Client: The target is a bacterial phage tail sheath family protein: MRSGIDPSPSKSFMPMPPVEFVDTEQFLTFLKRAIDEDTQWVVFEPNNEVLWERVKDKIHSFLRAQWRASHLKGLTEDEAFTIVCDRSSMTQDDILNGRLICEIGVAPVRPAEFVIFRLLQNTADAQV

The starting binder is a nanobody: EVQLVESGGGLVQAGGSLRLSCVASGITDSIKQMAWYRQPPGNERDWVATIHLSVTAYADSVKGRFTVSRDNAKNTLYLQMNSLEPEDTATYYCWDMDREIWGQGTLVTVSS

Here is the predicted structure of the unmutated complex.
């Protein structure tokens, strides 16, 4: 508990309280499912670098909000999460067969470990 | 400007139910990542639930009893609270995670 807050605010910033997930598996499942659902539009797109940047931007926006809400730990975004979606996460066969693959890393508040998982989506190329 | 307004709070007996609403106004698009928090009297604000699209997560203390949902056509977030306990007494706030704005809160009091 802290005192010294300005007693006369006409507006107030309420700092984000720490979030403690007792069940880290639920939180990781939430992240995986949310990202999967948030990237379903990929099925209508060609599997190319323009798509990969759009996918990274979408995932970045989502994870940044989670980090800002203290659901992820880290003094910087790079400590809190990482997103890789390029030829280091996908083979040429993946690209040609319409498999978009991202490697996503996150730092949950508990336990204090960095966890990596993969997003897998089919692009329009998969339906040829 | 985007504003969040909670409603539906009140006095309820233990074991009862309440449904809270959070209406977002001033929005040119839909609500996105949203959360419910609560602040018990004399305590810090605690996370209750988060929703993104159709995917949800809950604090252990409310899992199985509370359900968060949304109506994008109305830009409204809901919290259905069942099997309420005196420990659920708090002011409940909705939080727009992307815009980083709070609503003004709605008080829920659960009597034994």
């Amino acid at each position: 508990m802290r005192s010294g807050i300005d007693p006369s605010p006409s507006k107030s910033f309420m700092p984000m309280p720490p979030v403690e997930f007792v069940d880290t598996e639920q939180f990781l499942t939430f992240l995986k499912r949310a990202i999967d659902e948030d990237t379903q539009w990929v099925v209508f797109e060609p599997n190319n670098e323009v798509l990969w940047e759009r996918v990274k931007d979408k995932i970045h926006s989502f994870l940044r909000a989670q980090w800002r809400a203290s659901h992820l730990k880290g003094l910087t975004e790079d400590e809190a999460f990482t997103i890789v979606c390029d030829r280091s996460s996908m083979t040429q066969d993946d690209i040609l067969n319409g498999r978009l693959i991202c490697e996503i890393g996150v730092a949950p508040v508990r336990p204090a470990e960095f966890v990596i998982f993969r997003l897998l989506q089919n692009t329009a190329d998969a339906q040829v | 400007e985007v504003q969040l307004v909670e409603s539906g709070g009140g006095l309820v007996q233990a074991g009862g139910s309440l449904r809270l609403s959070c209406v977002a106004s001033g929005i040119t698009d839909s609500i996105k990542q949203m959360a419910w928090y609560r602040q018990p009297p004399g305590n810090e604000r605690d996370w209750v639930a988060t929703i993104h699209l159709s995917v949800t997560a809950y604090a252990d203390s409310v899992k199985g009893r509370f359900t968060v949902s949304r109506d994008n056509a109305k830009n409204t977030l809901y919290l259905q609270m069942n099997s309420l306990e005196p420990e659920d007494t708090a002011t409940y706030y909705c939080w727009d995670m992307d815009r980083e704005i709070w609503g003004q809160g709605t008080l829920v009091t659960v009597s034994s």

Consultant: All structures and outcomes here are computed predictions, and none has been confirmed by experiment.

Client: With each chain numbered sequentially, the first step is D98K, in the binder's CDR3. How does it fare?

Consultant: It is predicted to bind far worse than the starting design, which remains our reference. Asp98 only grazes the target's Ser61 and Ala65, and lysine does the same. The contacts don't explain the loss, though the reversed charge may matter.

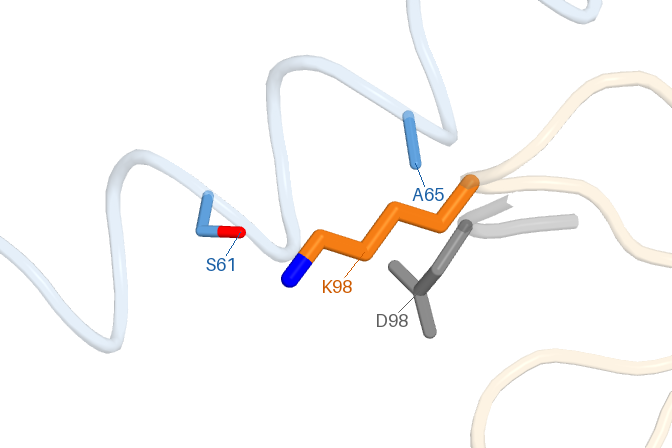
D98K beside target Ser61 and Ala65, with the old side chain in gray, the new one in orange and target residues in blue. Each close-up shows one of several predicted models, with close polar atoms joined by dashes; a bond that most other predictions lack is treated as absent in the text.

Client: What about S54T, in CDR2?

Consultant: That change is predicted to be neutral, so the reference keeps serine. Both residues hydrogen bond to the target's Glu37 through backbone and side chain. Threonine adds some packing against Glu37, but the small hydroxyl-bearing side chain they share seems to be what counts.

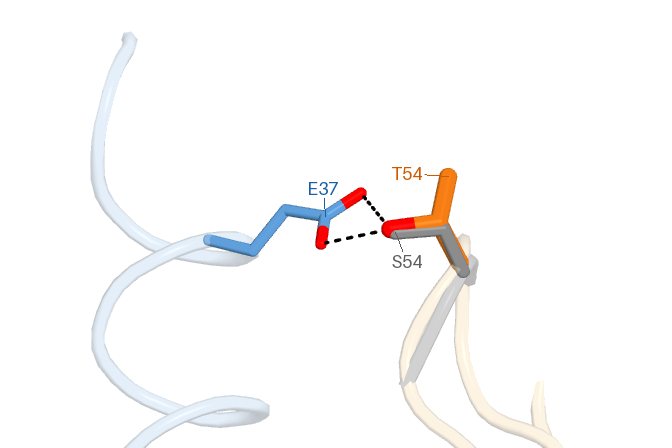
S54T with target Glu37.

Client: And Q33D, in CDR1?

Consultant: The calculation strongly disfavors it. The binder's Gln33 rests against target Phe62 and hydrogen bonds to that residue's backbone and to Gln66. Aspartate keeps the packing but makes neither bond, probably because it is shorter and lacks an amide donor. The pose also shifts: binder Ala57 meets target Phe21, while binder His52 loses its hydrogen bond and packing with target Asp38.

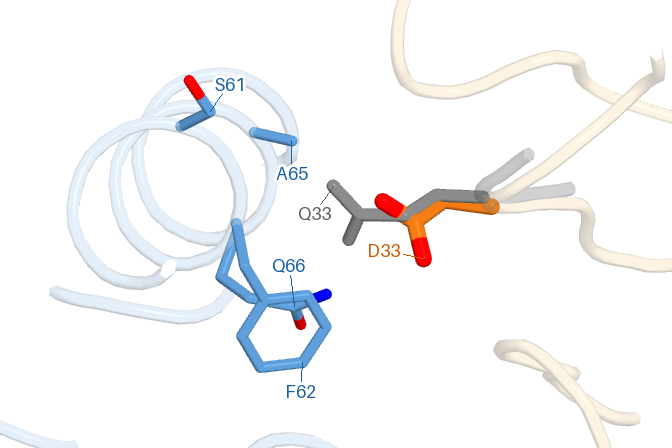
Q33D with target Ser61, Phe62, Ala65 and Gln66.

Client: What does L53Y do in CDR2?

Consultant: It gives a much poorer predicted binder. Leu53 lies against Glu37 and Asp38 on a target helix. Tyrosine keeps both contacts and adds a hydrogen bond to Asp38, so the contacts alone don't account for the result. The large ring may fit this acidic spot less comfortably.

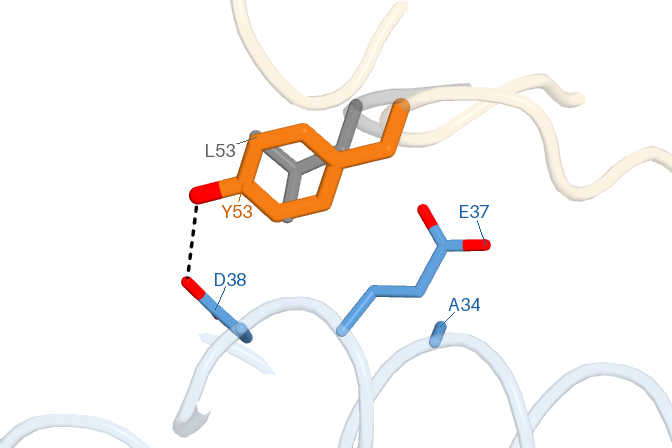
L53Y with target Ala34, Glu37 and Asp38.

Client: How does Y58P, further along CDR2, compare?

Consultant: It is predicted to bind about as well as the reference and is not adopted. Tyr58 hydrogen bonds to the target's Gln26 through its backbone, and proline preserves that bond. This suggests that the tyrosine ring contributes little.

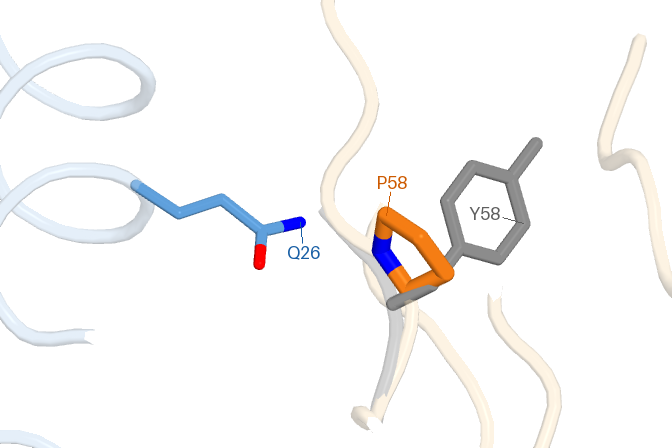
Y58P with target Gln26.

Client: What happens with M97L, in CDR3?

Consultant: This change is predicted to improve binding, and it becomes part of the reference. Met97 touches the target's Ala65 and Gln66, and leucine extends that contact to Ala69 on the same helix. Binder Tyr37 also gains a hydrogen bond to target His71. Leucine's forked, nonpolar tip plausibly suits the surface formed by two alanines one turn apart.

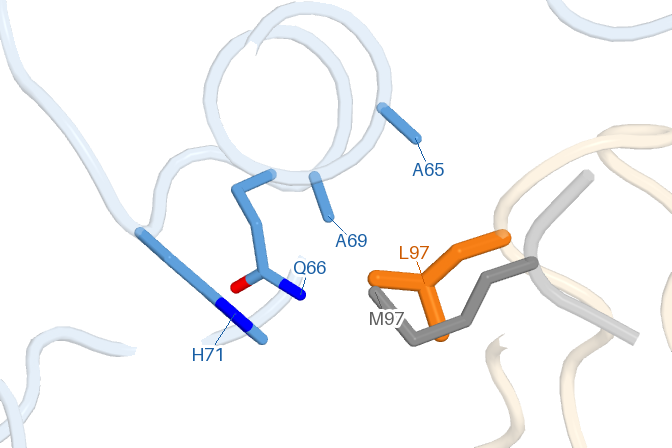
M97L with target Ala65, Gln66, Ala69 and His71.

Client: With Leu97 in place, what about D98Y next door?

Consultant: It is predicted to bind worse, so aspartate stays. Where Asp98 only brushes the target's Ser61 and Ala65, tyrosine settles against Ser61 and Phe62. The added packing apparently fails to make up for something aspartate supplies, perhaps its charge or an influence on the loop's shape.

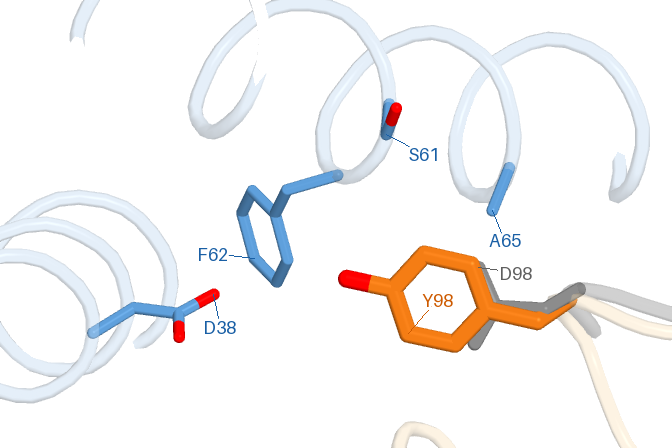
D98Y with target Asp38, Ser61, Phe62 and Ala65.

Client: Back in CDR2, how does L53N do?

Consultant: The calculation disfavors it. Asparagine trades leucine's packing against target Glu37 and Asp38 for a hydrogen bond to Asp38. Binder Gln33 also loses its bond to the backbone of target Phe62, and binder Lys32 comes near target Lys58, another positive charge. As with tyrosine, a bond to Asp38 seems no substitute for leucine's fit.

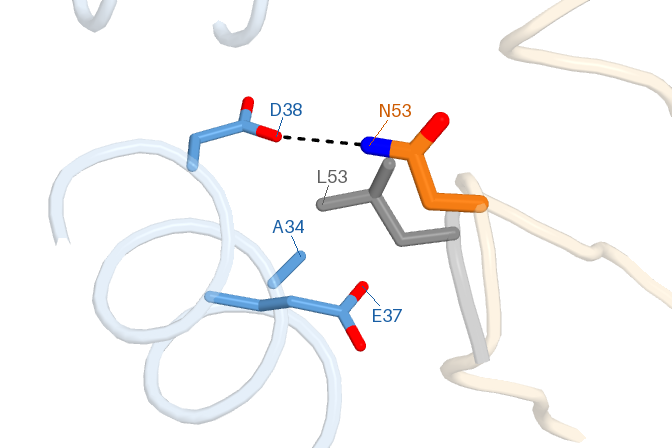
L53N with target Ala34, Glu37 and Asp38.

Client: And I51L, in the same loop?

Consultant: That is predicted to impair binding. Ile51 has only a glancing contact with the target's Phe30, and leucine has no consistent contact at all. Binder Lys32 again approaches target Lys58. With so little direct contact at stake, the effect may be indirect, through how this residue supports CDR2.

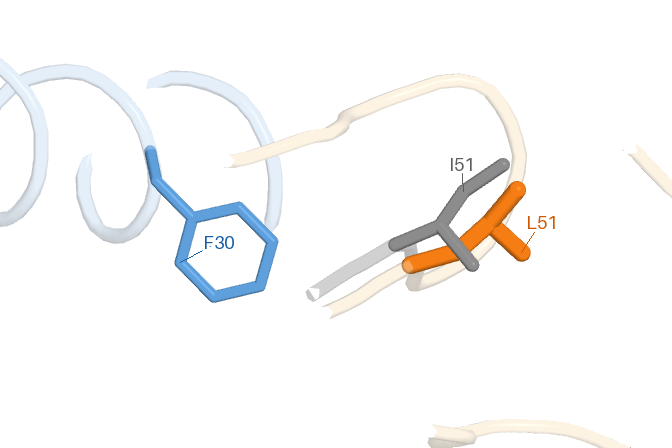
I51L with target Phe30.

Client: What comes of Q33Y, in CDR1?

Consultant: It is predicted to be highly deleterious. The tyrosine variant cannot be placed on the target with confidence, so its contacts are unknown. Like aspartate, it removes the amide that bonds to target Gln66 and the Phe62 backbone, which is a likely reason for both results.

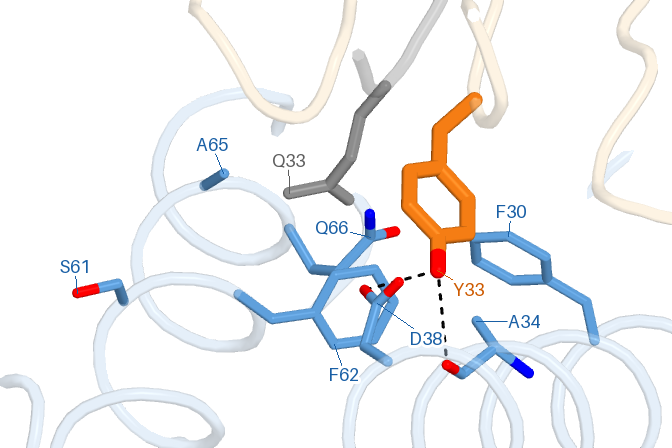
Q33Y with target residues including Phe62, Ala65 and Gln66.

Client: How about I101R, in CDR3?

Consultant: Predicted binding is essentially unchanged, and the reference keeps isoleucine. Ile101 scarcely reaches the target's Lys11. Arginine puts a like charge near that lysine at no evident cost, perhaps because flexible side chains at the rim of an interface can stay surrounded by water.

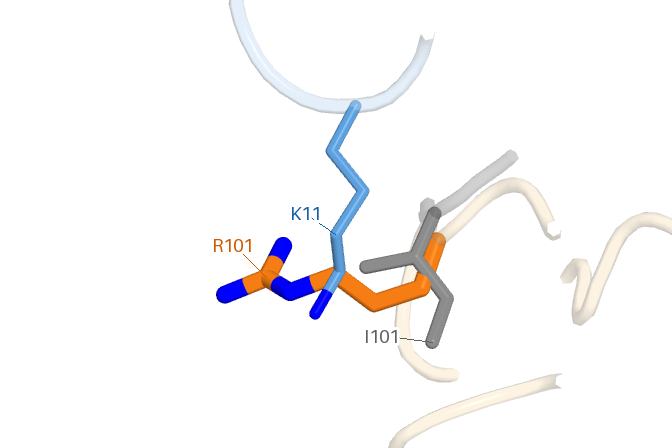
I101R with target Lys11.

Client: What does the step to L97I show in that loop?

Consultant: The isoleucine variant is predicted to bind far worse. Leu97 spans the target's Ala65, Gln66 and Ala69, whereas isoleucine reaches only Ala65. Elsewhere, binder Trp102 gains contact with target Met14, but binder Asp60 leaves target Val22 and binder Lys32 nears target Lys58. Isoleucine branches right beside the backbone, which probably leaves its bulk poorly placed to cover the helix.

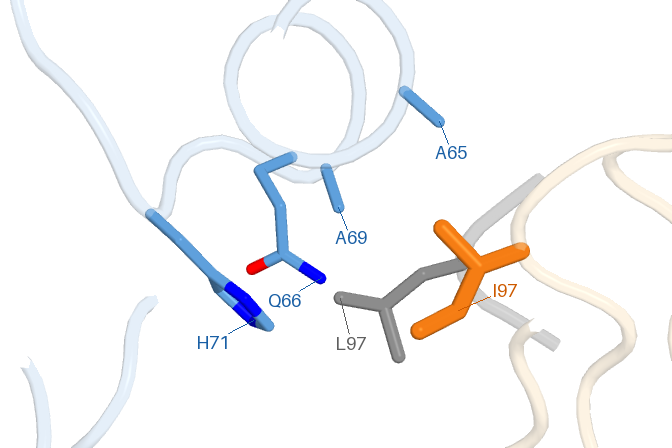
L97I with target Ala65, Gln66, Ala69 and His71.

Client: And S54Y, in CDR2?

Consultant: It is heavily disfavored by the calculation. Serine's backbone and side-chain hydrogen bonds to target Glu37 both disappear, and tyrosine finds no lasting contact in their place. Tyrosine has a hydroxyl too, but presumably holds it too far out to do what serine and threonine do.

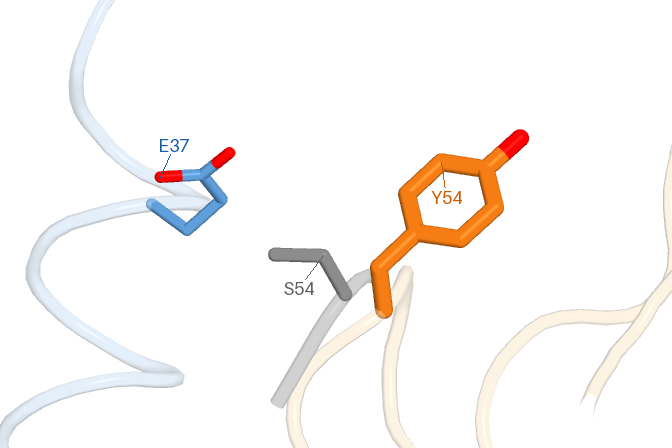
S54Y with target Glu37.

Client: What is the result for L97V, in CDR3?

Consultant: Valine makes a far poorer predicted binder. No reliable arrangement of the complex emerges, so there are no new contacts to compare with leucine's on target Ala65, Gln66 and Ala69. Valine is shorter and branches early, like isoleucine, which fits the idea that this position needs bulk farther from the backbone.

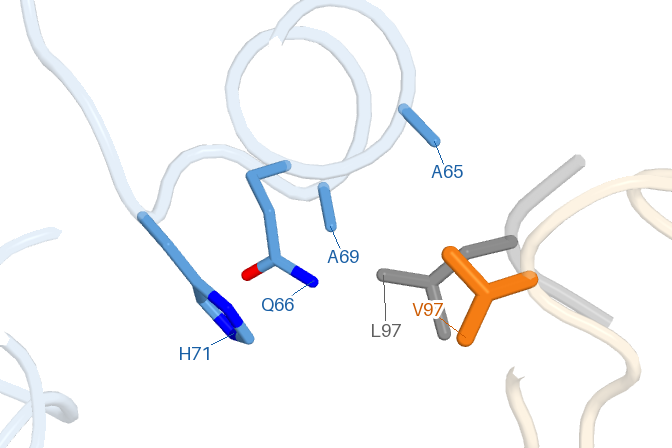
L97V with target Ala65, Gln66, Ala69 and His71.

Client: How does A57L, in CDR2, turn out?

Consultant: It is predicted to bind better, and Leu57 joins Leu97 in the reference. Alanine touches only the target's Phe30, while leucine also reaches Val22, Gln26 and Phe27, apparently filling a largely hydrophobic patch. In the binder's framework, Tyr37 gains packing with target Pro15, and Trp47 with target Pro18 and Val22. These gains seem to outweigh the loss of binder Tyr58's backbone bond to target Gln26 and of binder Leu97's contact with target Gln66.

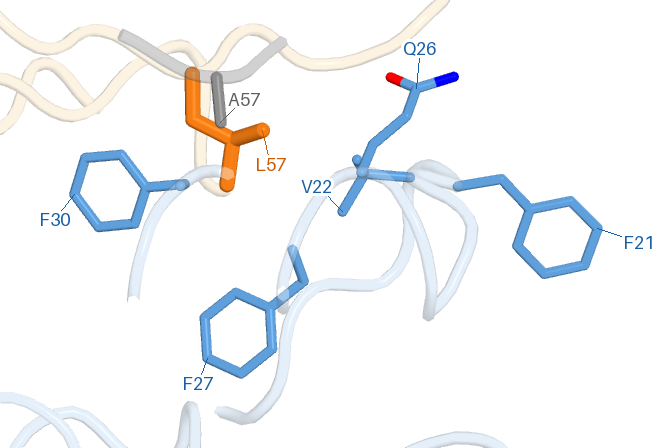
A57L with target Phe21, Val22, Gln26, Phe27 and Phe30.

Client: What does the CDR3 change D98Y do on this reference?

Consultant: Here it is predicted to impair binding severely. This time tyrosine merely skims the target's Ser61 and Ala65, as aspartate does. Binder Gln33 loses its bond to the backbone of target Phe62, and binder Lys32 sits close to target Lys58, so the cost may come from disturbing the surrounding interface.

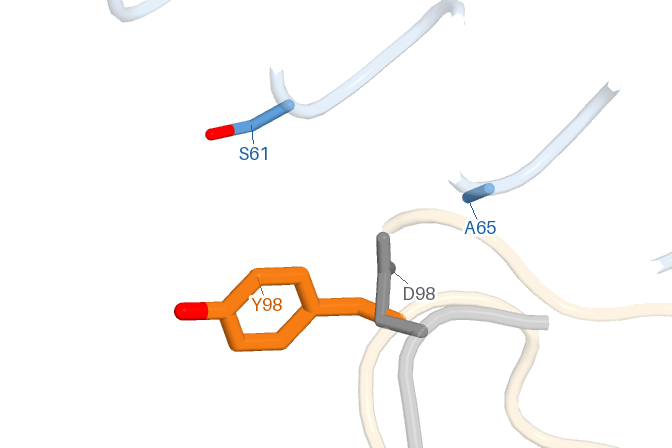
D98Y with target Ser61 and Ala65.

Client: And D98L at the same position?

Consultant: It is a poorer predicted binder than the reference. Leucine turns aspartate's faint touch on target Ala65 into real packing, but binder Gln33 again loses its bond to the target backbone. Binder Tyr37 also parts from target Pro15, and binder Trp47 exchanges target Pro18 for Val19. Positive, aromatic and aliphatic replacements are all disfavored, which hints that aspartate's small size or negative charge matters.

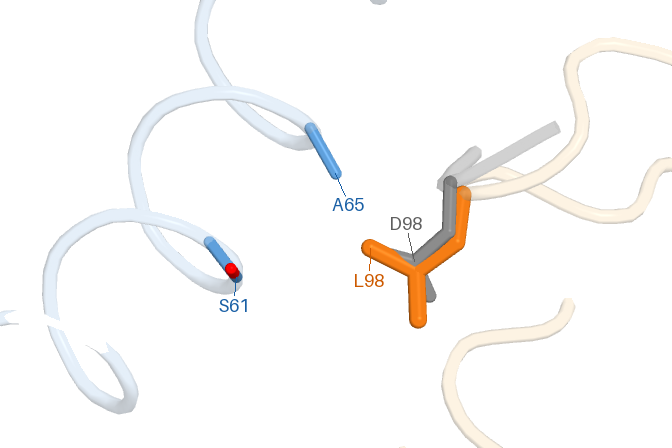
D98L with target Ser61 and Ala65.

Client: What about L53I, in CDR2?

Consultant: The change is predicted to be deleterious. Isoleucine keeps leucine's contact with target Glu37 but gives up Asp38. Binder His52 picks up target Phe30, and binder Lys32 draws near target Lys58. Since leucine and isoleucine are equal in size and both nonpolar, shape is the likely difference.

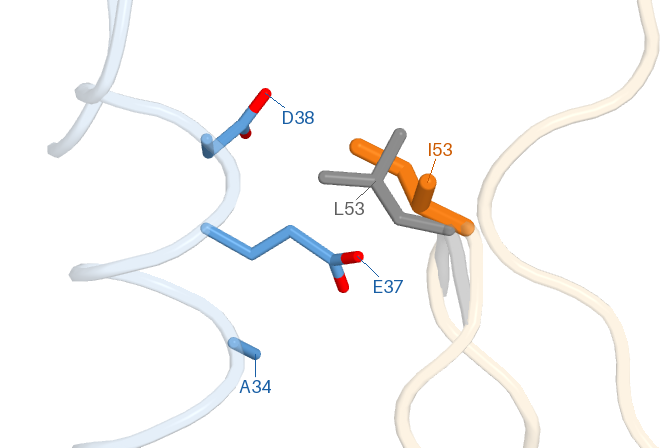
L53I with target Ala34, Glu37 and Asp38.

Client: And S54L, beside it?

Consultant: It is predicted to bind much worse. Serine's hydrogen bonds to target Glu37 are lost, leucine makes no stable contact, and binder Trp47 slips off target Pro18. Together with the threonine and tyrosine results, this points to a need for a small side chain with a hydroxyl near the backbone.

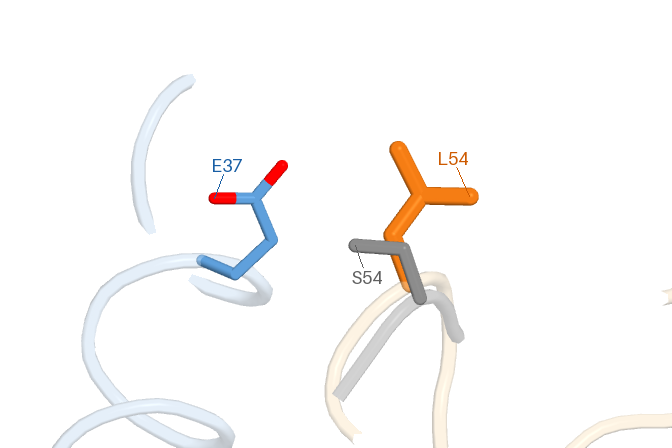
S54L with target Glu37.

Client: Which design comes out best overall?

Consultant: The one carrying M97L and A57L, which is predicted to bind far better than the start and has a confidently modelled interface. Its sequence is: EVQLVESGGGLVQAGGSLRLSCVASGITDSIKQMAWYRQPPGNERDWVATIHLSVTLYADSVKGRFTVSRDNAKNTLYLQMNSLEPEDTATYYCWDLDREIWGQGTLVTVSS

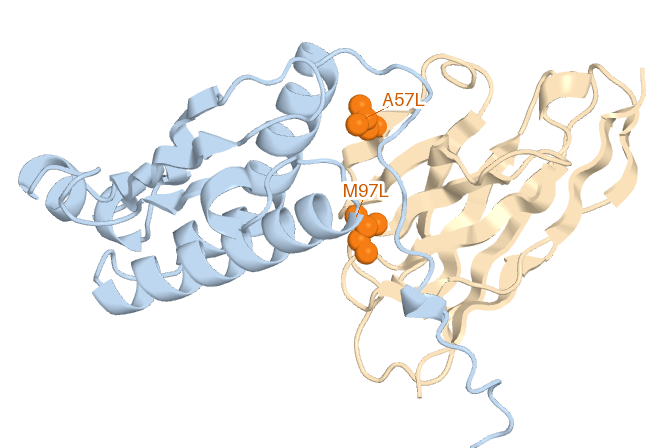
The whole final complex, with the target in pale blue, the binder in pale orange and the side chains changed by A57L and M97L as orange spheres.

Client: So what does this target want from a binder?

Consultant: The predictions favor leucine at two largely nonpolar sites. Binder Leu57 covers the target's Val22, Gln26, Phe27 and Phe30, and binder Leu97 lies across target Ala65 and Ala69.

They also favor keeping well-placed polar groups. The binder needs glutamine's amide at 33 for target Phe62 and Gln66, and serine or threonine at 54 for target Glu37. Leucine is the preferred shape at 53, against target Glu37 and Asp38. Binder Ile51 and Asp98 are worth retaining despite making little contact.

Other binder residues share the modelled interface, though no step tests them. His52 bonds to target Asp38, Thr50 and Val55 rest on the helix bearing target Phe30, and Glu100 forms a salt bridge with target Arg68. The binder's aromatic Tyr37, Trp47, Trp95 and Trp102 line the target loop from Phe13 to Val22, and binder Arg38 pairs with target Glu20.

On the binder, the calculation disfavors isoleucine or valine at 97, bulky residues at 54, aspartate or tyrosine at 33, and every replacement tried at 51, 53 and 98. It tolerates proline at 58 and arginine at 101 without gain. An extra contact alone is not enough: the predictions favor added nonpolar packing that leaves the hydrogen bonds of binder Gln33 and Ser54 intact.